Substitutions in a minibinder against a leucine-rich repeat protein

A phenylalanine on one of the target's strands offered a broad aromatic face to the binder, with small nonpolar residues and an aspartate nearby. The target was a leucine-rich repeat domain-containing protein from Gammaproteobacteria, and the binder was a 78-residue miniprotein that met it mainly through helices 1 and 3.

Target sequence: MSATSPILLTLAILLSLAGCSRQFAVTVNNRSIYDPRFPEGTRQVADSGLQGCLNLALNQGSIQDVAELTVLACPAAEISDLRGIGQLAGLQFLDLAANRISDLQPLAELSRLRGLSLPDNVITDISPLFAMPGLNAVILTGNPGISCSQLARLEQRLGPNLTRPSSCRN

Starting binder: QTRKERMLIFLQKFFEEMQREMENNKGEDREKLKERLWKKYLKRFKELTSDDDDDDIEEALKHVKKRFNFFFKFYLNQ

Co-folded model of the target and the binder:
Amino acid sequence: MSATSPILLTLAILLSLAGCSRQFAVTVNNRSIYDPRFPEGTRQVADSGLQGCLNLALNQGSIQDVAELTVLACPAAEISDLRGIGQLAGLQFLDLAANRISDLQPLAELSRLRGLSLPDNVITDISPLFAMPGLNAVILTGNPGISCSQLARLEQRLGPNLTRPSSCRN
Amino acid sequence: QTRKERMLIFLQKFFEEMQREMENNKGEDREKLKERLWKKYLKRFKELTSDDDDDDIEEALKHVKKRFNFFFKFYLNQ
């Protein structure tokens, strides 16, 4: 079978057709200083796909402070850069399925995160997850490059709450 | 709103509702709560995908159900 689920690809195709159809925003130093959906303008993340998804979530939930957001689902948003995600300090559940994520270090800032879904990314190093004290459920399917020893270490902590990729590195 | 935006809003709203229901209904039978939330979620998902091919929808449902089950399990393991 292919390395990726046809349905995650189908969902990715459906989601990728949307584009970023937002109102005009003005940015300085990769931070928005004028965004009518985001009056503070200083709570922006580095990745445009992540920012677009975040904007939809805040608007949907009528949340004005990004630190109050407890749940975020951003599948298939062409996300590759998680810098700035630590500003979402209240996150308890994060779904980043079917993106292009490899560097998990920014996730270590999410001290309240308990559920993490990362299937179908390009992850090889999951050591940042070892430092996340509240993390109790993780999906890592579709990341065949992850070290087998790191997966075993995480599995010792999570047991059946870790969904492993079908293959691993060494 | 585009199809992508509708799907992201659907997923976000679903997880927010699920979180609220789990926190507010600690005394409810967990399997009955799960069935009620799944029925609601499935109805909304079918509305969003009404124009898609039936075979693609069936395969998508398997993966969506896995994510639903994962989120539900995450709360039970608290």

All structures and effects described here are a model's predictions, plausible but never checked by experiment. Each variant was made from, and compared with, the best design up to that point, called the reference. Substitutions always refer to the binder.

1. F15Y changed a helix 1 phenylalanine that lay against target V71, A73 and F93. The substitution was expected to enhance affinity, and the variant became the reference. Y15 kept that packing and also reached target D95, forming a hydrogen bond. Tyrosine probably suited this spot because its ring covered the nonpolar patch while its hydroxyl met the carboxylate at the edge.

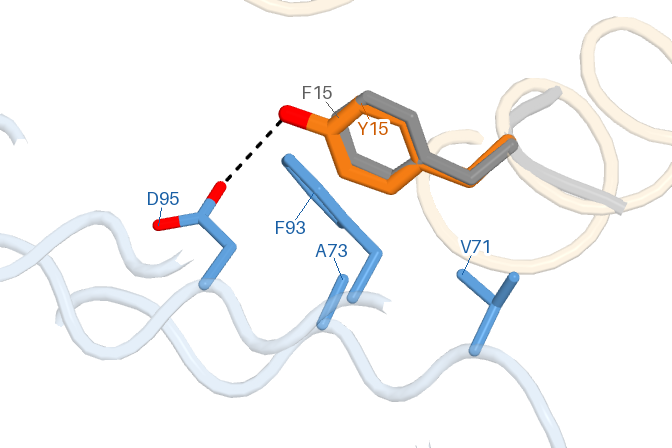
F15Y beside target V71, A73, F93 and D95, with the old side chain in gray, the new one in orange and target residues in blue. Only one of the repeated predictions is pictured each time, with dashes for its possible hydrogen bonds; the text follows the consensus of the predictions, so the two can differ.

2. F71W+K73Q altered helix 3, where F71 touched target F93 and K73 hydrogen-bonded to the backbone of target P160. The pair was computed to be unfavorable and was dropped. W71 still touched F93, but Q73 had no lasting contact, the pose shifted, and binder F70 and F74 both came off F93. The larger ring may have crowded its neighbors, or losing the lysine may have loosened the helix.

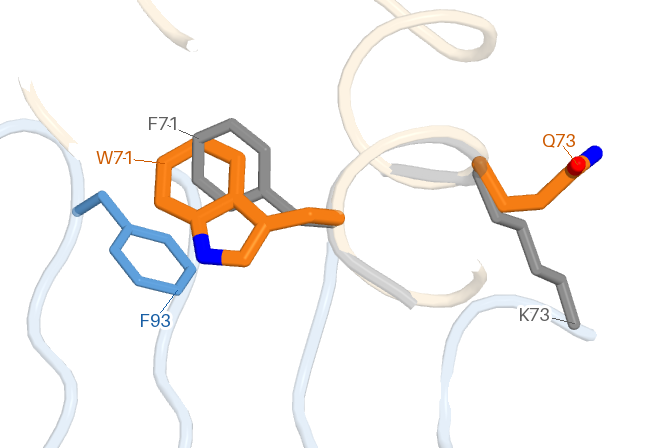
F71W+K73Q near target F93, with the old binder laid onto the new pose.

3. Y15F+Q78T removed the hydroxyl bonded to target D95 and replaced the terminal glutamine, which only grazed target R114 and N136. Predicted affinity fell, so the reference stayed. T78 packed against R114, while F15 kept the nonpolar contacts but lost D95. That loss was the likely cause, since the opposite substitution had been favorable alone.

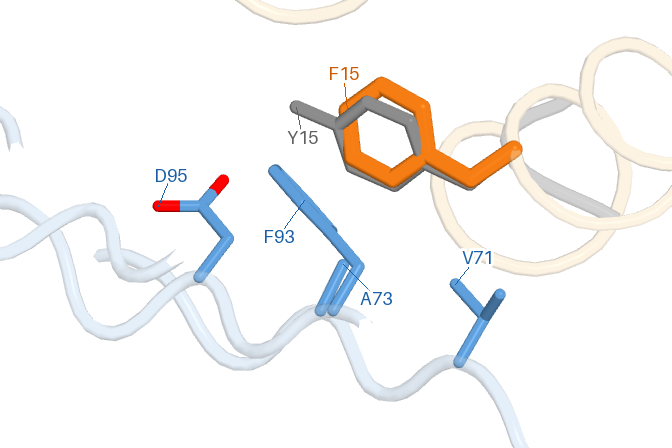
Y15F with target V71, A73, F93 and D95, the old binder overlaid on the new pose.

4. R67N+F74S+Q78Y replaced an arginine salt-bridged to target D95, a ring resting on target F93, R114, G115, N136 and A137, and the loosely engaged terminal residue. Expected affinity was essentially unchanged, and the variant was not kept. N67 hardly reached D95, S74 made a backbone hydrogen bond with N136, and Y78 lay against R114. Either the new contacts offset the losses, or the salt bridge and ring mattered less than their contacts suggested.

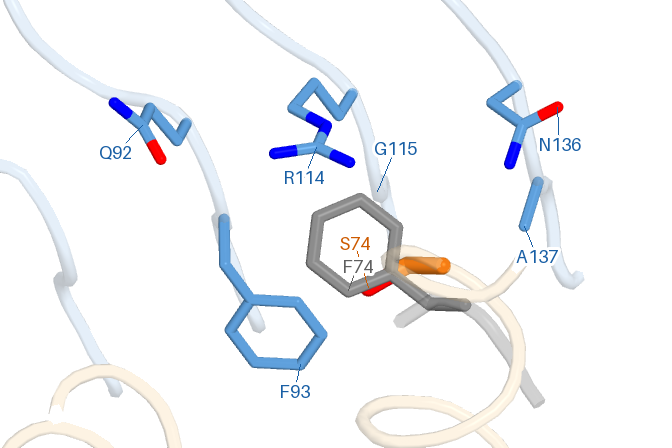
F74S with target Q92, F93, R114, G115, N136 and A137.

5. E5I+Q12K changed helix 1, where E5 touched target L56, and Q12 packed against target A57 while hydrogen-bonding to the backbone of target V71 and A73. This was computed to be strongly unfavorable and was discarded. The model could no longer place the binder reliably. A glutamine amide can both donate and accept hydrogen bonds along a strand edge, whereas lysine can only donate and brings a charge. Q12K was therefore the likelier culprit, although it was not tested alone.

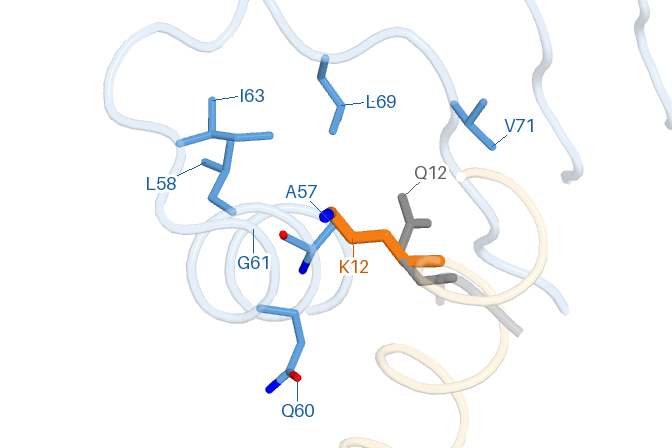
Q12K among target A57, Q60, L69 and V71, with the variant laid onto the earlier design's pose.

6. L8R+I9V+N77S replaced a leucine lying on target L56 and P75, an isoleucine touching target Q60, and an asparagine hydrogen-bonded to target N161. Together they were expected to enhance affinity, and all were carried forward. R8 ran along target C74, P75 and A77 and hydrogen-bonded to the backbone of target P75 and A76. V9 made a backbone hydrogen bond with Q60, and S77 bonded to target N136. Arginine plausibly fitted this loop by pairing a long packing chain with donors for backbone carbonyls, but its share of the gain was not isolated.

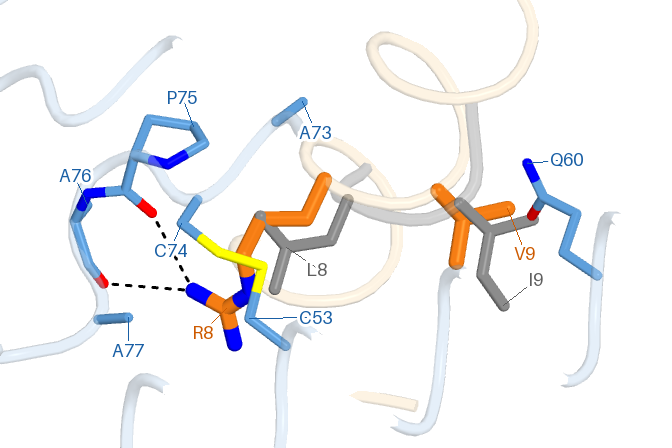
L8R+I9V near target Q60, C74, P75, A76 and A77.

7. Q19M+K66R changed a helix 1 glutamine hydrogen-bonded to target T70 and Q92, and a helix 3 lysine with no stable target contact. The result was computed to be favorable and became the reference. M19 only brushed T70, V71 and Q92, R66 made no lasting contact, and binder S77 gained a hydrogen bond to target N161. These contacts did not readily explain the gain, though the glutamine's bonds appeared dispensable.

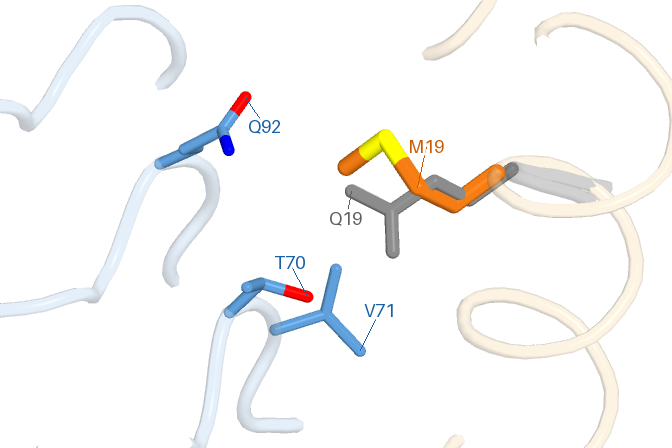
Q19M beside target T70, V71 and Q92.

8. F45L+T49I+F74W combined changes at helix 2 positions that did not engage the target with a larger ring at 74, where phenylalanine packed against target Q92, F93, R114 and G115. The combination was expected to reduce affinity and was set aside. W74 left Q92, reached target A137, and hydrogen-bonded to N136 and the R114 backbone. Meanwhile binder F70 lost target S117, and binder K73 and S77 lost target N161. The indole may have displaced the end of helix 3, or the helix 2 changes may have disturbed the fold.

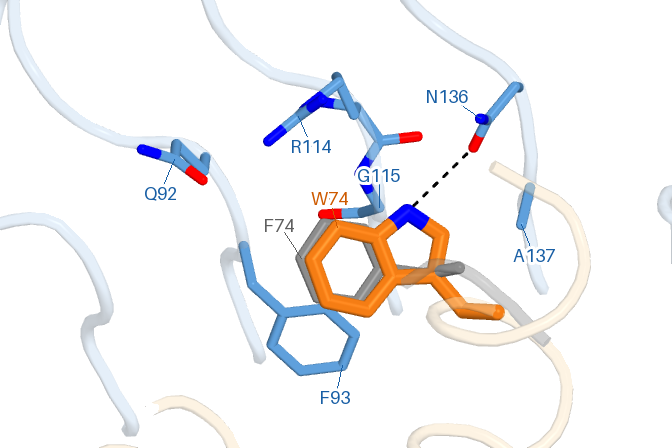
F74W against target Q92, F93, R114, G115, N136 and A137.

9. K4D+F74W paired the same ring change, over target F93 and its neighbors, with a charge reversal at a lysine that skimmed target A76. The model rated this unfavorable, and the reference held. D4 remained marginal, while W74 added target A137 and a hydrogen bond to N136. Binder Q12 and E16 lost packing on target V71, and S77 lost its bond to N161. Those losses may have outweighed the additions, but neither substitution could be blamed individually.

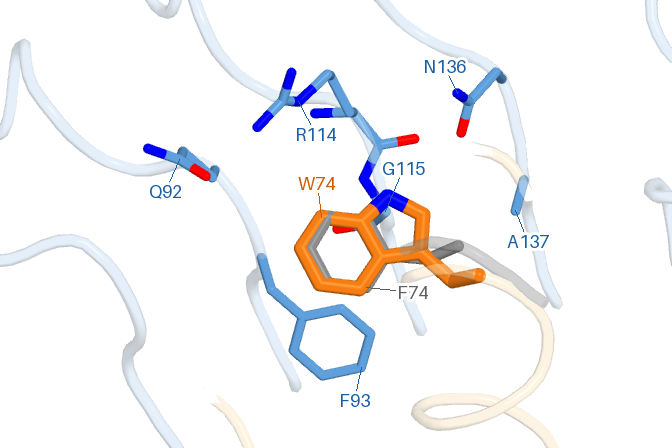
F74W near target F93, R114, N136 and A137.

10. V64F+L76A changed helix 3 residues that had no sustained contact with the target. The pair was expected to enhance affinity and was adopted into the reference. Neither new side chain engaged the target, but binder R66 now packed against target I139. Any benefit was presumably indirect, perhaps through the way helix 3 sat against the rest of the binder.

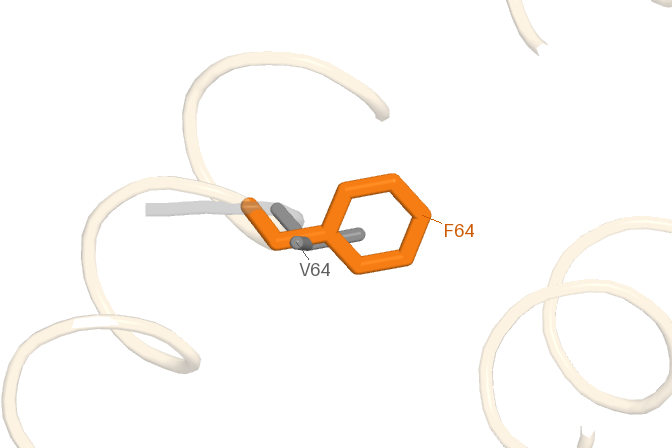
V64F, with no target residue close enough to be drawn.

11. K32E+I57K+F74W altered noncontacting positions in helices 2 and 3, along with the ring on target Q92, F93, R114 and G115. The computed effect was neutral, so nothing was carried forward. E32 and K57 stayed off the target, and W74 added A137 and hydrogen bonds to N136 and the R114 backbone. Binder R66, F70 and K73 lost packing on target I139, S117 and N161 respectively, suggesting an even trade.

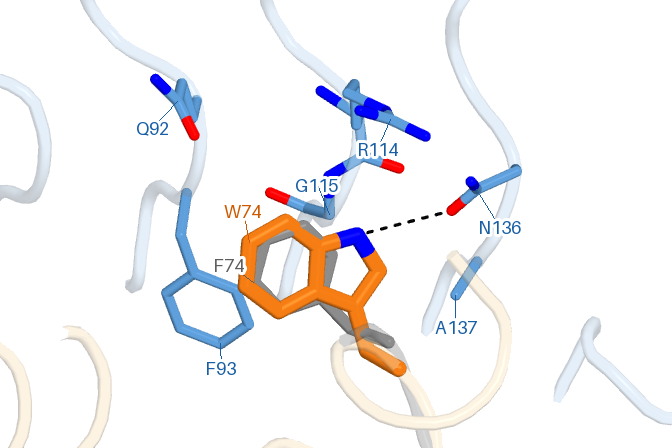
F74W with target R114, G115, N136 and A137.

12. R30E+F74W reversed a helix 2 charge that had no target partner and again enlarged the ring lying on target F93. Predicted affinity stayed about level, as did the reference. E30 made no lasting contact, W74 reached target A137 and bonded to N136, and binder M19 settled against target V71 and Q92. Lost packing of binder Q12 on V71 and K73 on target N161 may have canceled these gains.

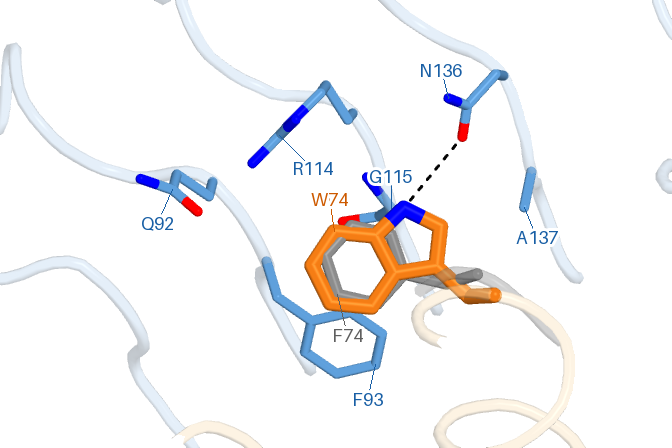
F74W beside target Q92, F93, N136 and A137.

13. M19E+F74W replaced the methionine at the fringe of target V71 and Q92, plus the phenylalanine over target F93. No appreciable change in affinity was expected, and the variant was not retained. E19 hydrogen-bonded to target T70 and W74 to target N136, while binder Q12 and K73 shed the same packing as in the previous variant. Position 19 seemed to tolerate both polar and nonpolar side chains.

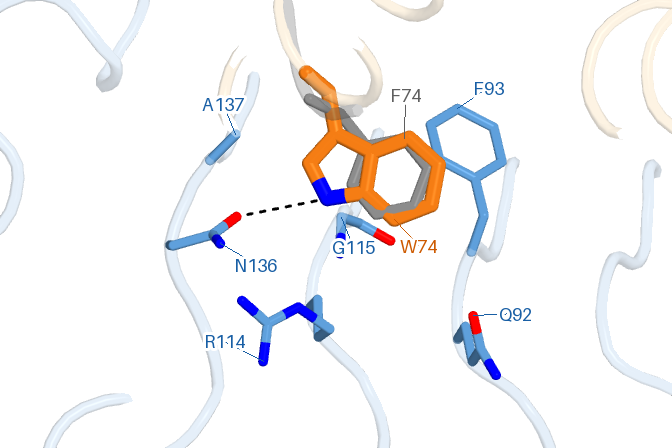
F74W among target Q92, F93, R114 and N136.

14. Y15F+E16Y+F74W changed the tyrosine bonded to target D95, the adjacent glutamate on target V71, and the ring at 74 on target F93. This was expected to reduce affinity sharply and was rejected. F15 still touched D95 but could not hydrogen-bond to it, Y16 lay on V71, and W74 bonded to target N136 and the R114 backbone. Because F74W had appeared in several neutral variants, suspicion fell on helix 1. The missing hydroxyl fitted the earlier results, and the bulkier Y16 may have added to the cost.

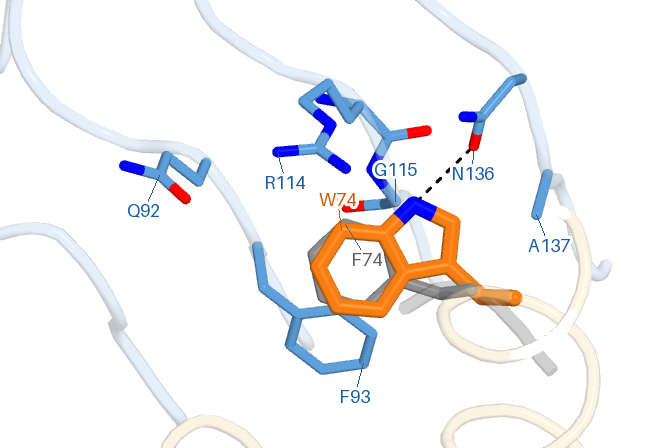
F74W next to target F93, R114, G115 and N136.

15. G27E+D53S+F74W changed loop residues that did not engage the target, together with the ring packed on target Q92, F93, R114 and G115. The set was computed to be neutral and was not taken forward. E27 and S53 remained uninvolved, while W74 gained target A137 and bonds to N136 and the R114 backbone. No packing was lost elsewhere this time, so the indole's extra contacts appeared to be worth little in themselves.

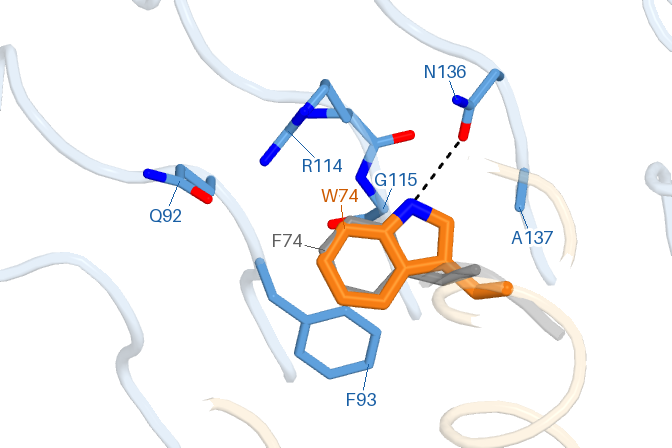
F74W alongside target Q92, F93, R114, N136 and A137.

16. R3K+G27E+E59Q affected helix 1, a loop and helix 3, all at positions without steady target contacts. Expected affinity hardly moved, and the reference was retained. The new residues also stayed clear, though binder V9 gained packing on target L56 and Q12 lost it on target V71. Such mild changes outside the interface probably gave the target little to respond to.

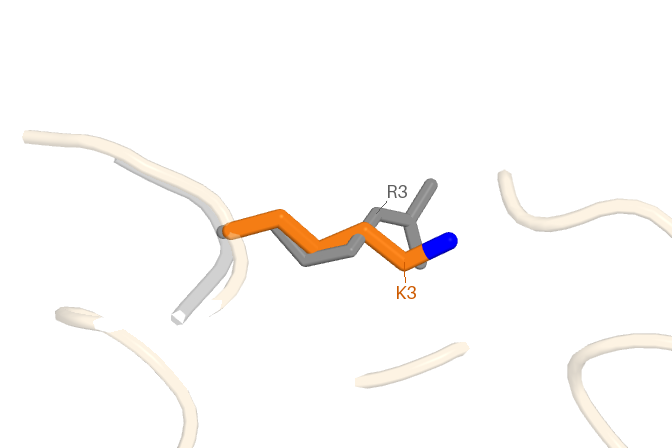
R3K, with no target residue near enough to appear.

17. K4D+E5Q changed the lysine that grazed target A76 and the glutamate resting on target L56. The computed effect was negligible, leaving the reference in place. D4 still only grazed A76, and Q5 had no stable contact. The start of helix 1 thus seemed tolerant, which strengthened the suspicion against Q12K in variant 5.

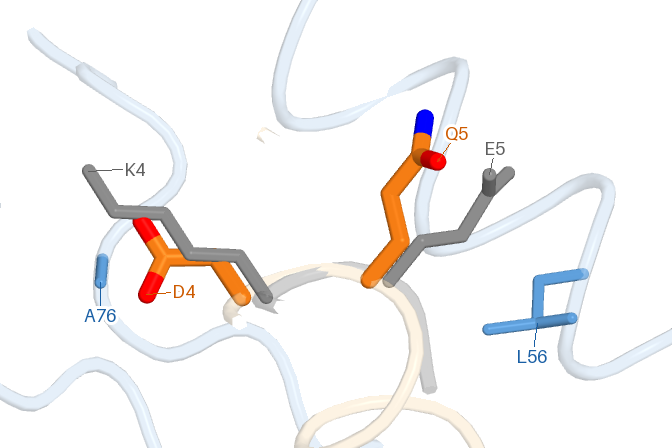
K4D+E5Q near target L56 and A76.

The best design overall was variant 10, carrying L8R+I9V+F15Y+Q19M+V64F+K66R+L76A+N77S. Its interface was modelled with confidence, and its predicted affinity was far above that of the starting binder.

Final binder: QTRKERMRVFLQKFYEEMMREMENNKGEDREKLKERLWKKYLKRFKELTSDDDDDDIEEALKHFKRRFNFFFKFYASQ

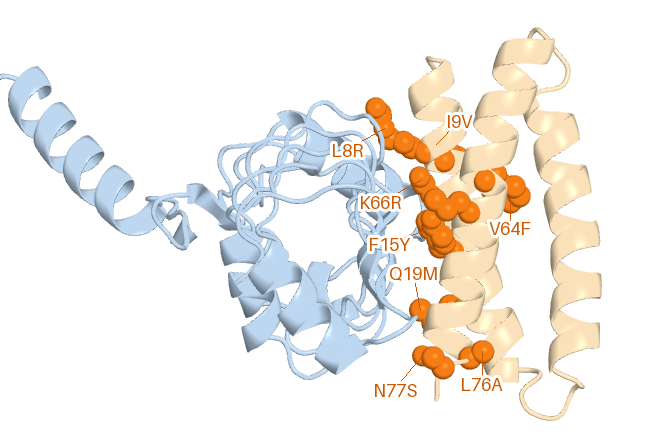
The final complex, with the target in pale blue, the binder in pale orange and side chains that differ from the start as orange spheres.

On helix 1, the predictions favored tyrosine at binder position 15, with its ring on target V71, A73 and F93 and its hydroxyl on D95. This was the only gain traced to a single substitution. They also supported keeping glutamine at 12 to pair with the backbone of target V71 and A73. Arginine at 8, bonded to the backbone of target P75 and A76, belonged to a favorable combination.

On helix 3, the favored design grouped F70, F71 and F74 around target F93. F70, which was never varied, extended across target L116, S117 and A137 to I139. Binder K73 bonded to the target P160 backbone, and R67 formed a salt bridge with target D95, although that bridge and the F74 ring were lost together in a neutral variant. Changes outside the interface, as in V64F+L76A, could also be favorable.

The predictions argued against removing the Y15 hydroxyl, and against the pairs E5I+Q12K and F71W+K73Q. They gave no reason to put tryptophan at 74, since no variant carrying it surpassed its reference despite the added hydrogen bonding.